# Nanobody variants against a RelE/ParE family toxin

An arginine projects from a helical face of the target, its charged tip set among alanines, leucines and glutamates. The target is a RelE/ParE family toxin from a type II toxin-antitoxin system of Myxococcota, and the binder is a 116-residue nanobody. All structures and binding effects here are computed, with none measured experimentally.

Target sequence: MKRARIRLTVDAARQARDAAAWWIENRPAAPSLFREELAALLNLLRTAPEVGAPHAHRRIKGVRRAPLPTSRYLVYYMYDPSAGEVLVLAVWSALRGRPPRLSLK

Starting nanobody: EVQLVESGGGLVQPGRSLTLSCAASGFIILLMDMGWYRQAPGKQRELVAAIGFLKTDYADSVKGRFTISRDNAKNSIYLQMNSLRPEDTALYYCAAGFNILEPSYWGQGTQVTVSS

Numbering runs sequentially along each chain, without an antibody scheme. Each mutant is made from the running best, initially the starting nanobody, and compared with it.

## L31D

This mutation puts an acid in place of a CDR1 leucine, whose contacts are unknown because the starting nanobody cannot be placed reliably on the target. The prediction is that L31D reduces binding. The mutant's placement is also uncertain, so no contact explains the loss.

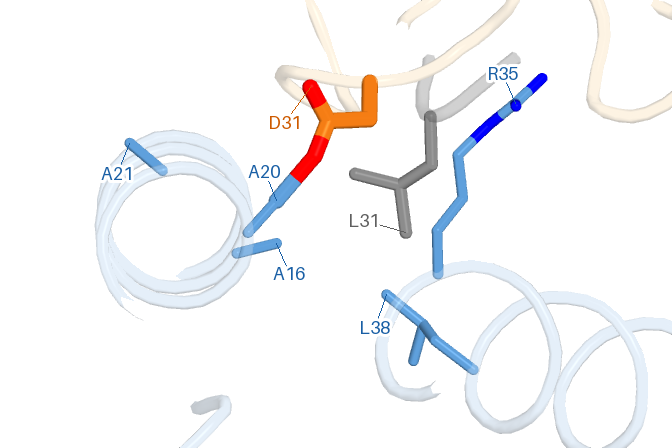
L31D near target A16, A20, A21, R35 and L38, with the old side chain gray, the new one orange and target residues blue. These views use one predicted model apiece and draw its polar contacts as dashes; the discussion ignores those that don't recur across predictions.

## F53W

In CDR2, F53 has no defined partners and is enlarged to tryptophan. The computed outcome, relative to the running best, is a loss. The pose remains unresolved, leaving excess bulk as only a possible cause.

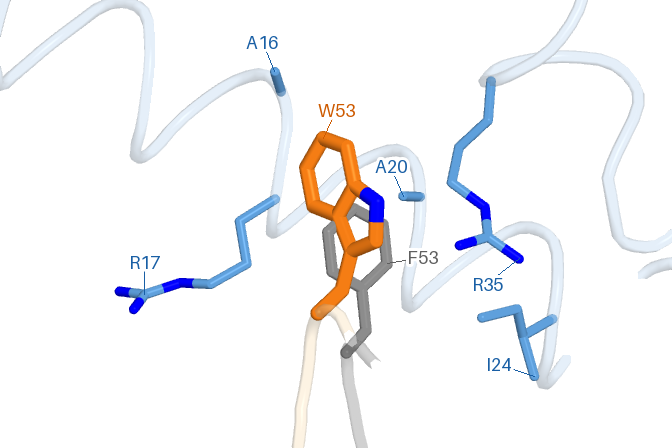
F53W beside target A16, R17, A20, I24 and R35.

## L31Q

Binder L31, still without assigned contacts, becomes a polar but neutral glutamine. This form is predicted to perform worse than the running best. No dependable pose emerges to show why.

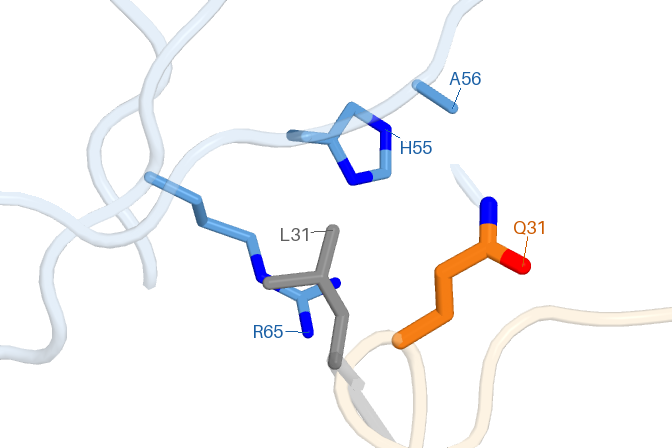
L31Q near target H55, A56 and R65, with the old binder laid onto the new pose.

## L30Y+L31Y

Consider tyrosines in place of two adjacent CDR1 leucines whose partners are undefined. The pair worsens modelled binding. The complex stays uncertain, and neither ring can be blamed individually.

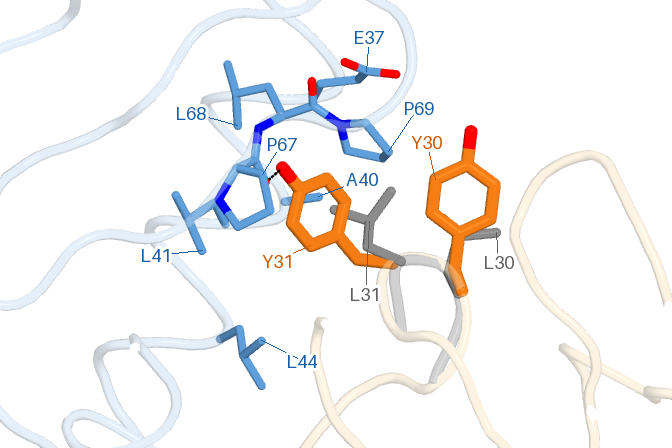
L30Y+L31Y near target E37, A40, L41, L44 and P67 to P69, with the old binder superposed on the new pose.

## F53D

Aspartate replaces the ring of binder F53, which has no established contacts. The expected effect is unfavorable for binding. No reliable geometry results, although a charge may suit this position poorly.

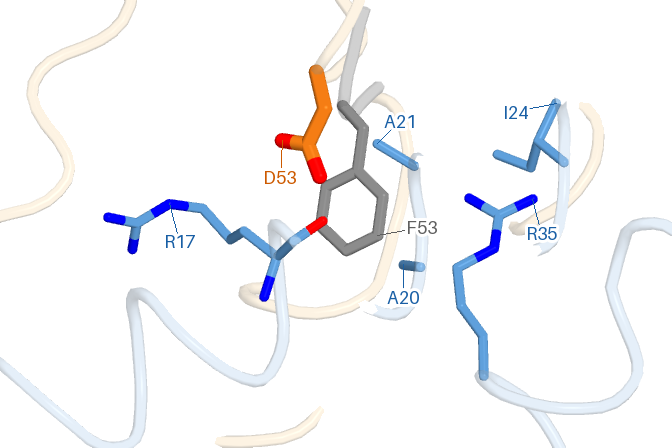
F53D beside target R17, A20, A21, I24 and R35.

## F98V

In CDR3, F98, likewise unplaced, becomes a small, branched valine. The calculation indicates reduced binding. The ring may matter, but the mutant offers no trustworthy pose to confirm this.

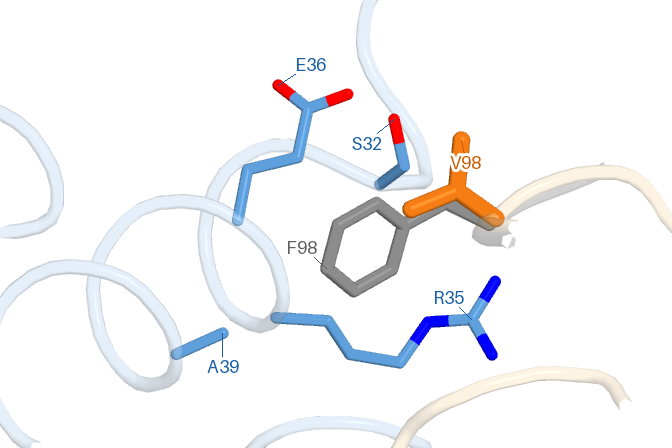
F98V beside target S32, R35, E36 and A39.

## F98L

Leucine retains more of the hydrophobic bulk of the same unplaced F98. The predicted outcome is a loss against the running best. Contacts remain undefined, but the two aliphatic replacements suggest that hydrophobicity alone is insufficient here.

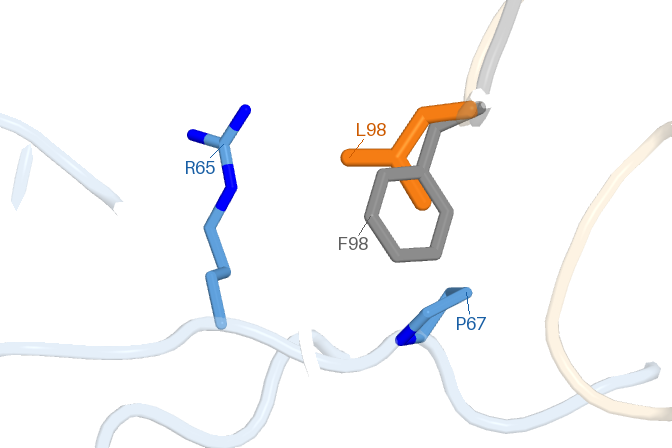
F98L near target R65 and P67, with the old binder overlaid on the new pose.

## F53L+E102N

This mutant trades the CDR2 ring for leucine and a CDR3 acid for an amide, neither original residue having known contacts. It is predicted to perform far better and becomes the running best, so both mutations are carried forward.

The nanobody now adopts a defined pose. Its L53 rests against target A20 and I24, while N102 makes no persistent contact. Leucine may fit this nonpolar helical patch better than a ring does, but removing the charge could also help, and neither mutation is tested alone.

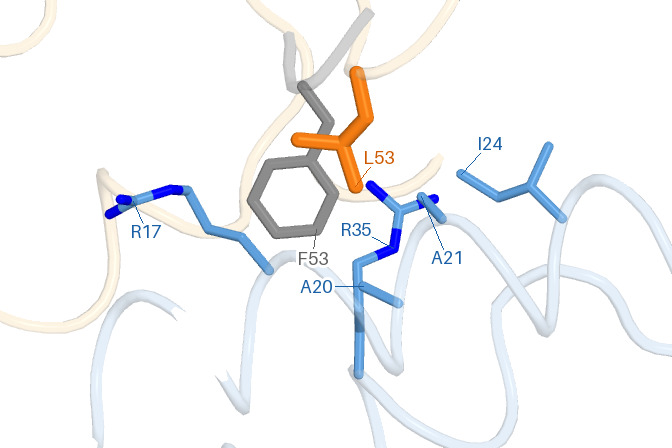
F53L beside target R17, A20, A21, I24 and R35.

## L31D revisited

Consider L31D again, now that binder L31 lies against target A16, R17, R35 and L38 and makes a backbone hydrogen bond to R35. The mutation leaves predicted binding about the same and is not retained.

D31 keeps the hydrogen bond but gives up the packing. Binder I29, L30 and L53 gain contacts with target L42, L38 and A21, respectively, while binder I28 leaves target A39 and binder L30 leaves target L8 and R17. These shifts may roughly cancel.

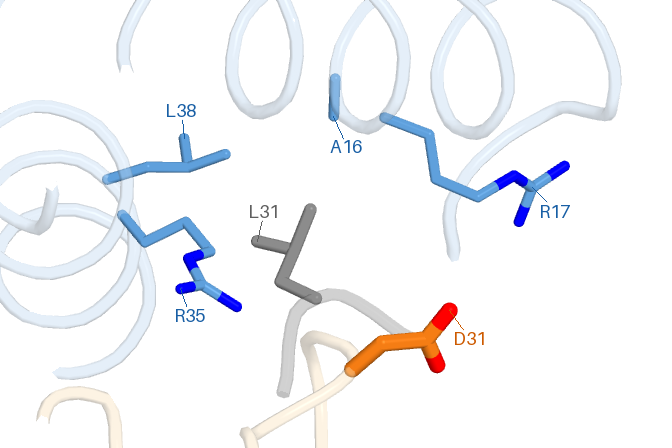
L31D among target A16, R17, R35 and L38.

## F98L revisited

Leucine again replaces binder F98, which now lies along target R35, E36 and A39, with backbone hydrogen bonds to S32 and R35. The computed effect is strongly unfavorable. The defined pose disappears, perhaps because a branched side chain cannot cover this helix as a flat ring does.

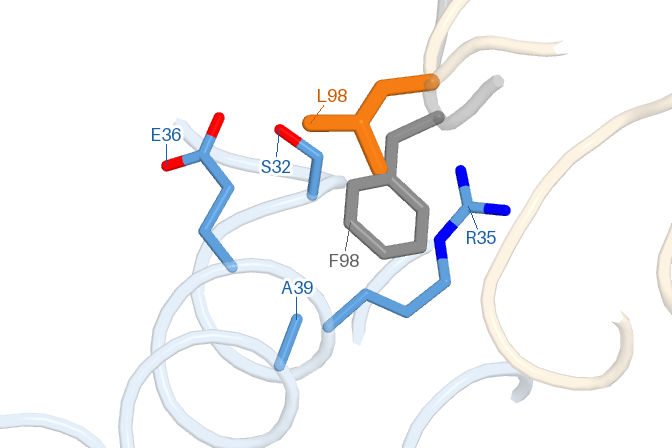
F98L beside target S32, R35, E36 and A39.

## L54F+F98L

Here the same F98 mutation accompanies phenylalanine at CDR2 position 54, where leucine touches target A21, I24 and E25. The prediction is sharply reduced binding. No reliable pose survives. F98L alone produces a large loss, so the new ring evidently fails to compensate, and its own effect is unknown.

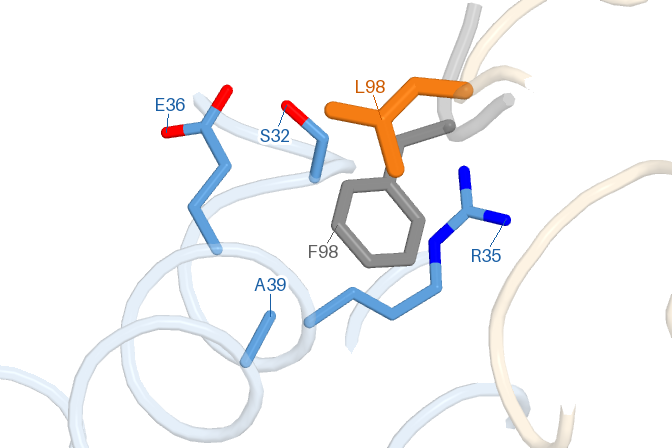
F98L from the double mutant, with target S32, R35, E36 and A39.

## I28T

Binder I28, in CDR1, contacts target A39 and is changed to the smaller, more polar threonine. The modelled outcome is a loss. T28 has no lasting partner, binder F27 leaves target I6 and L42, and binder L54 leaves A21, although binder L30 reaches target A13. Isoleucine probably helps seat the neighboring F27 ring.

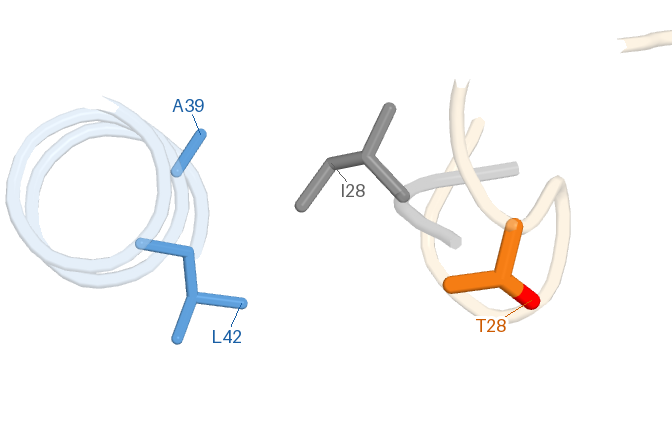
I28T beside target A39 and L42.

## D57N

Binder D57, in CDR2, has no consistent target contact, and asparagine removes its charge while preserving its size. This form is predicted to perform better than the running best and replaces it. N57 has no consistent partner either, so the contacts do not explain the gain.

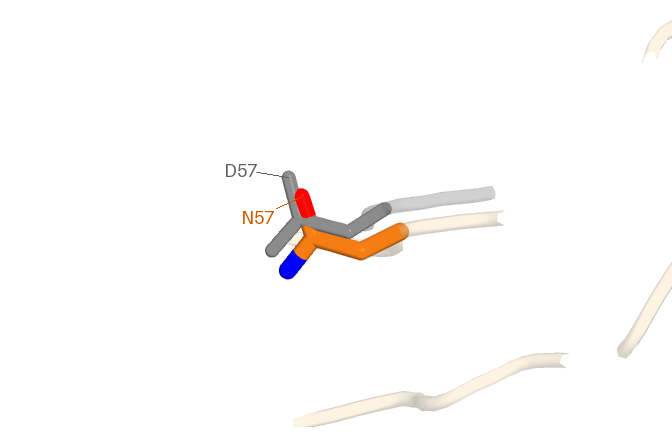
D57N, with no target residue near enough to draw.

## D33S

Consider serine in place of D33, a CDR1 residue that forms a salt bridge with target R35. The mutation greatly worsens computed binding. S33 does not engage the target, and binder F27 and F98 lose contact with target R46 and A39, respectively. A short, neutral hydroxyl presumably cannot hold the arginine as a carboxylate does.

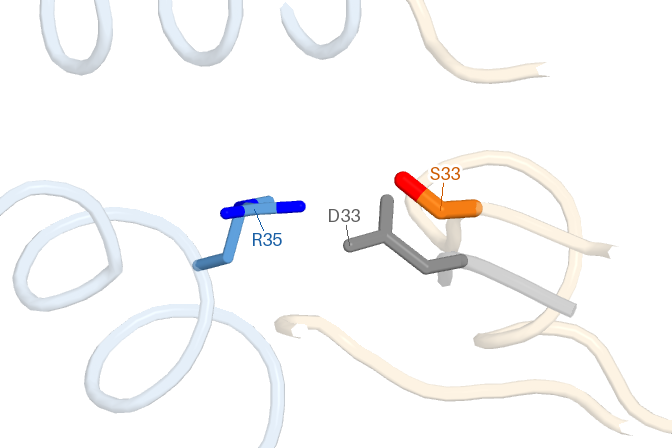
D33S beside target R35.

## L30D+L31V

Aspartate replaces binder L30, which touches target L8 and R17, while valine replaces binder L31, which meets target A16, R17, R35 and L38. The expected effect is highly unfavorable. The nanobody can no longer be placed with confidence. A charge near nonpolar surface or branching close to the loop backbone could be responsible, but the pair does not separate them.

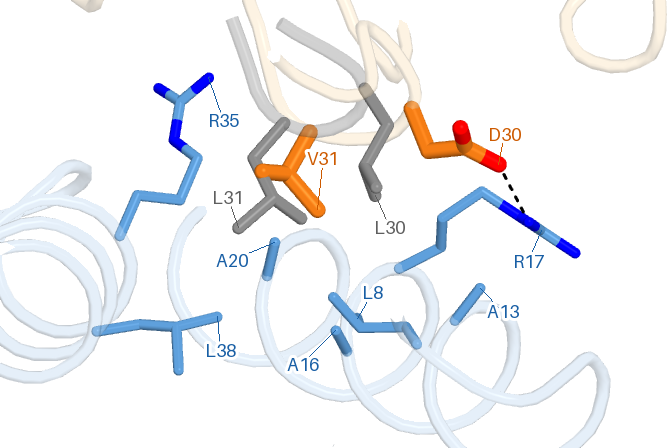
L30D+L31V among target L8, A13, A16, R17, A20, R35 and L38.

## F98Y

Tyrosine adds a hydroxyl to the binder ring that covers target R35, E36 and A39. The calculation points to reduced binding. Y98 lies against target S32, R35 and E36 but lacks the A39 contact and the backbone hydrogen bonds, and binder L53 parts from R35. The ring seems to preserve the pose, while the hydroxyl may force a poorer fit.

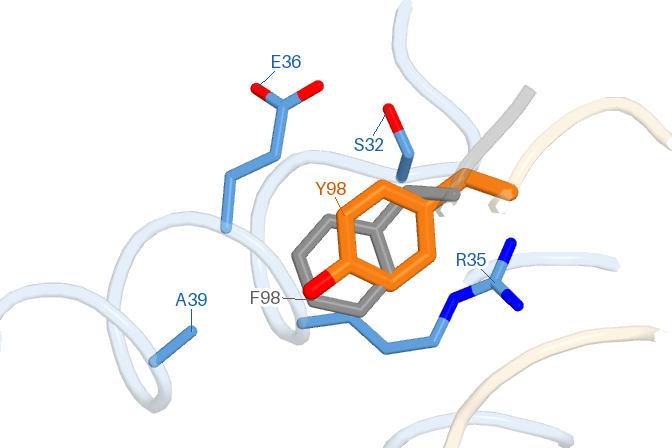
F98Y beside target S32, R35, E36 and A39.

## F98D

Aspartate takes the place of binder F98 along target R35, E36 and A39. The predicted outcome is a large loss. The pose becomes uncertain, suggesting that any attraction to R35 cannot replace ring packing, particularly with the acidic E36 nearby.

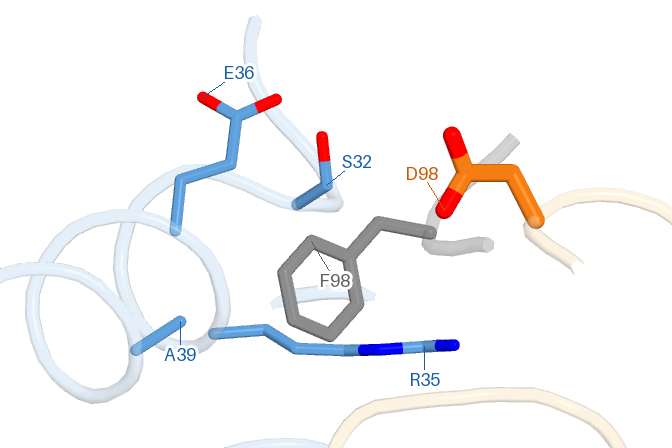
F98D beside target S32, R35, E36 and A39.

## F98G

Glycine removes the binder's F98 side chain from that same target helix altogether. This form is modelled as performing far worse than the running best. No dependable pose remains, probably reflecting lost packing and a more flexible CDR3.

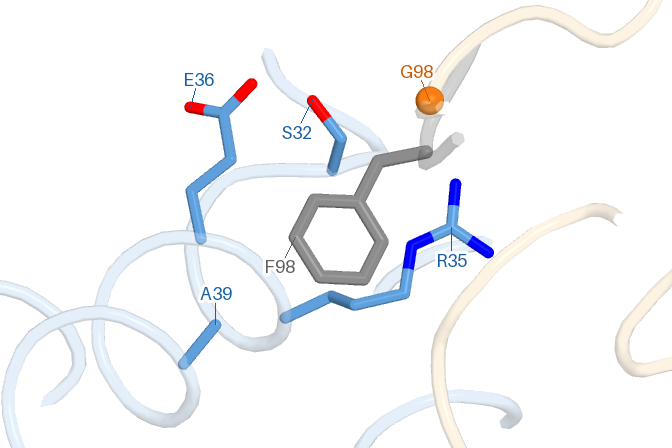
F98G beside target S32, R35, E36 and A39.

## L30P

Consider proline at CDR1 position 30, where leucine contacts target L8 and R17. The mutation greatly improves predicted binding and is kept.

P30 only grazes target R17, and binder F27, L31 and L53 lose contact with target R46, L38 and R35, respectively. The contacts therefore do not account for the gain. Proline restricts the backbone and may hold CDR1 in a suitable shape.

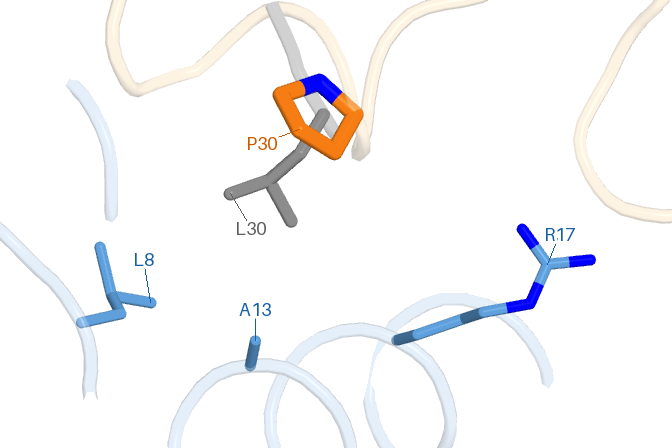
L30P beside target L8, A13 and R17.

## The overall best and the preferences of the site

The overall best is L30P+F53L+D57N+E102N, which has a confidently modelled interface and is predicted to bind far better than the starting nanobody.

Final nanobody: EVQLVESGGGLVQPGRSLTLSCAASGFIIPLMDMGWYRQAPGKQRELVAAIGLLKTNYADSVKGRFTISRDNAKNSIYLQMNSLRPEDTALYYCAAGFNILNPSYWGQGTQVTVSS

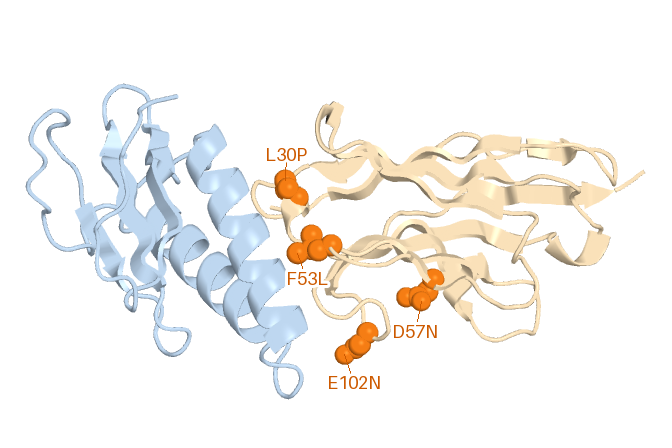
The final complex, with the target pale blue, the binder pale orange and side chains that differ from the start as orange spheres.

The predictions favor a binder that surrounds target R35. Aspartate at binder position 33 supplies a salt bridge, while phenylalanine at 98 covers target S32, R35, E36 and A39. Both F98 and binder L31 make backbone hydrogen bonds to the arginine. L31 also lies against target A16 and R17, although aspartate is tolerated there once F53L+E102N is present.

Around this center, the favored side chains are mostly hydrophobic. Binder F27 meets target I6, L42 and N43, and binder I28 meets A39. In CDR2, L53 covers target A20 and I24, and L54 covers I24 and E25. Framework E1 adds a salt bridge to target R3, whose contribution is untested. The models also favor proline at binder position 30 and asparagine at 57, despite little or no direct contact, while N102 is supported only alongside L53.

By the same predictions, a binder should avoid losing the acid at 33, placing threonine at 28, or placing tryptophan or aspartate at 53. It should also keep phenylalanine at 98, where every replacement examined, even tyrosine, weakens computed binding.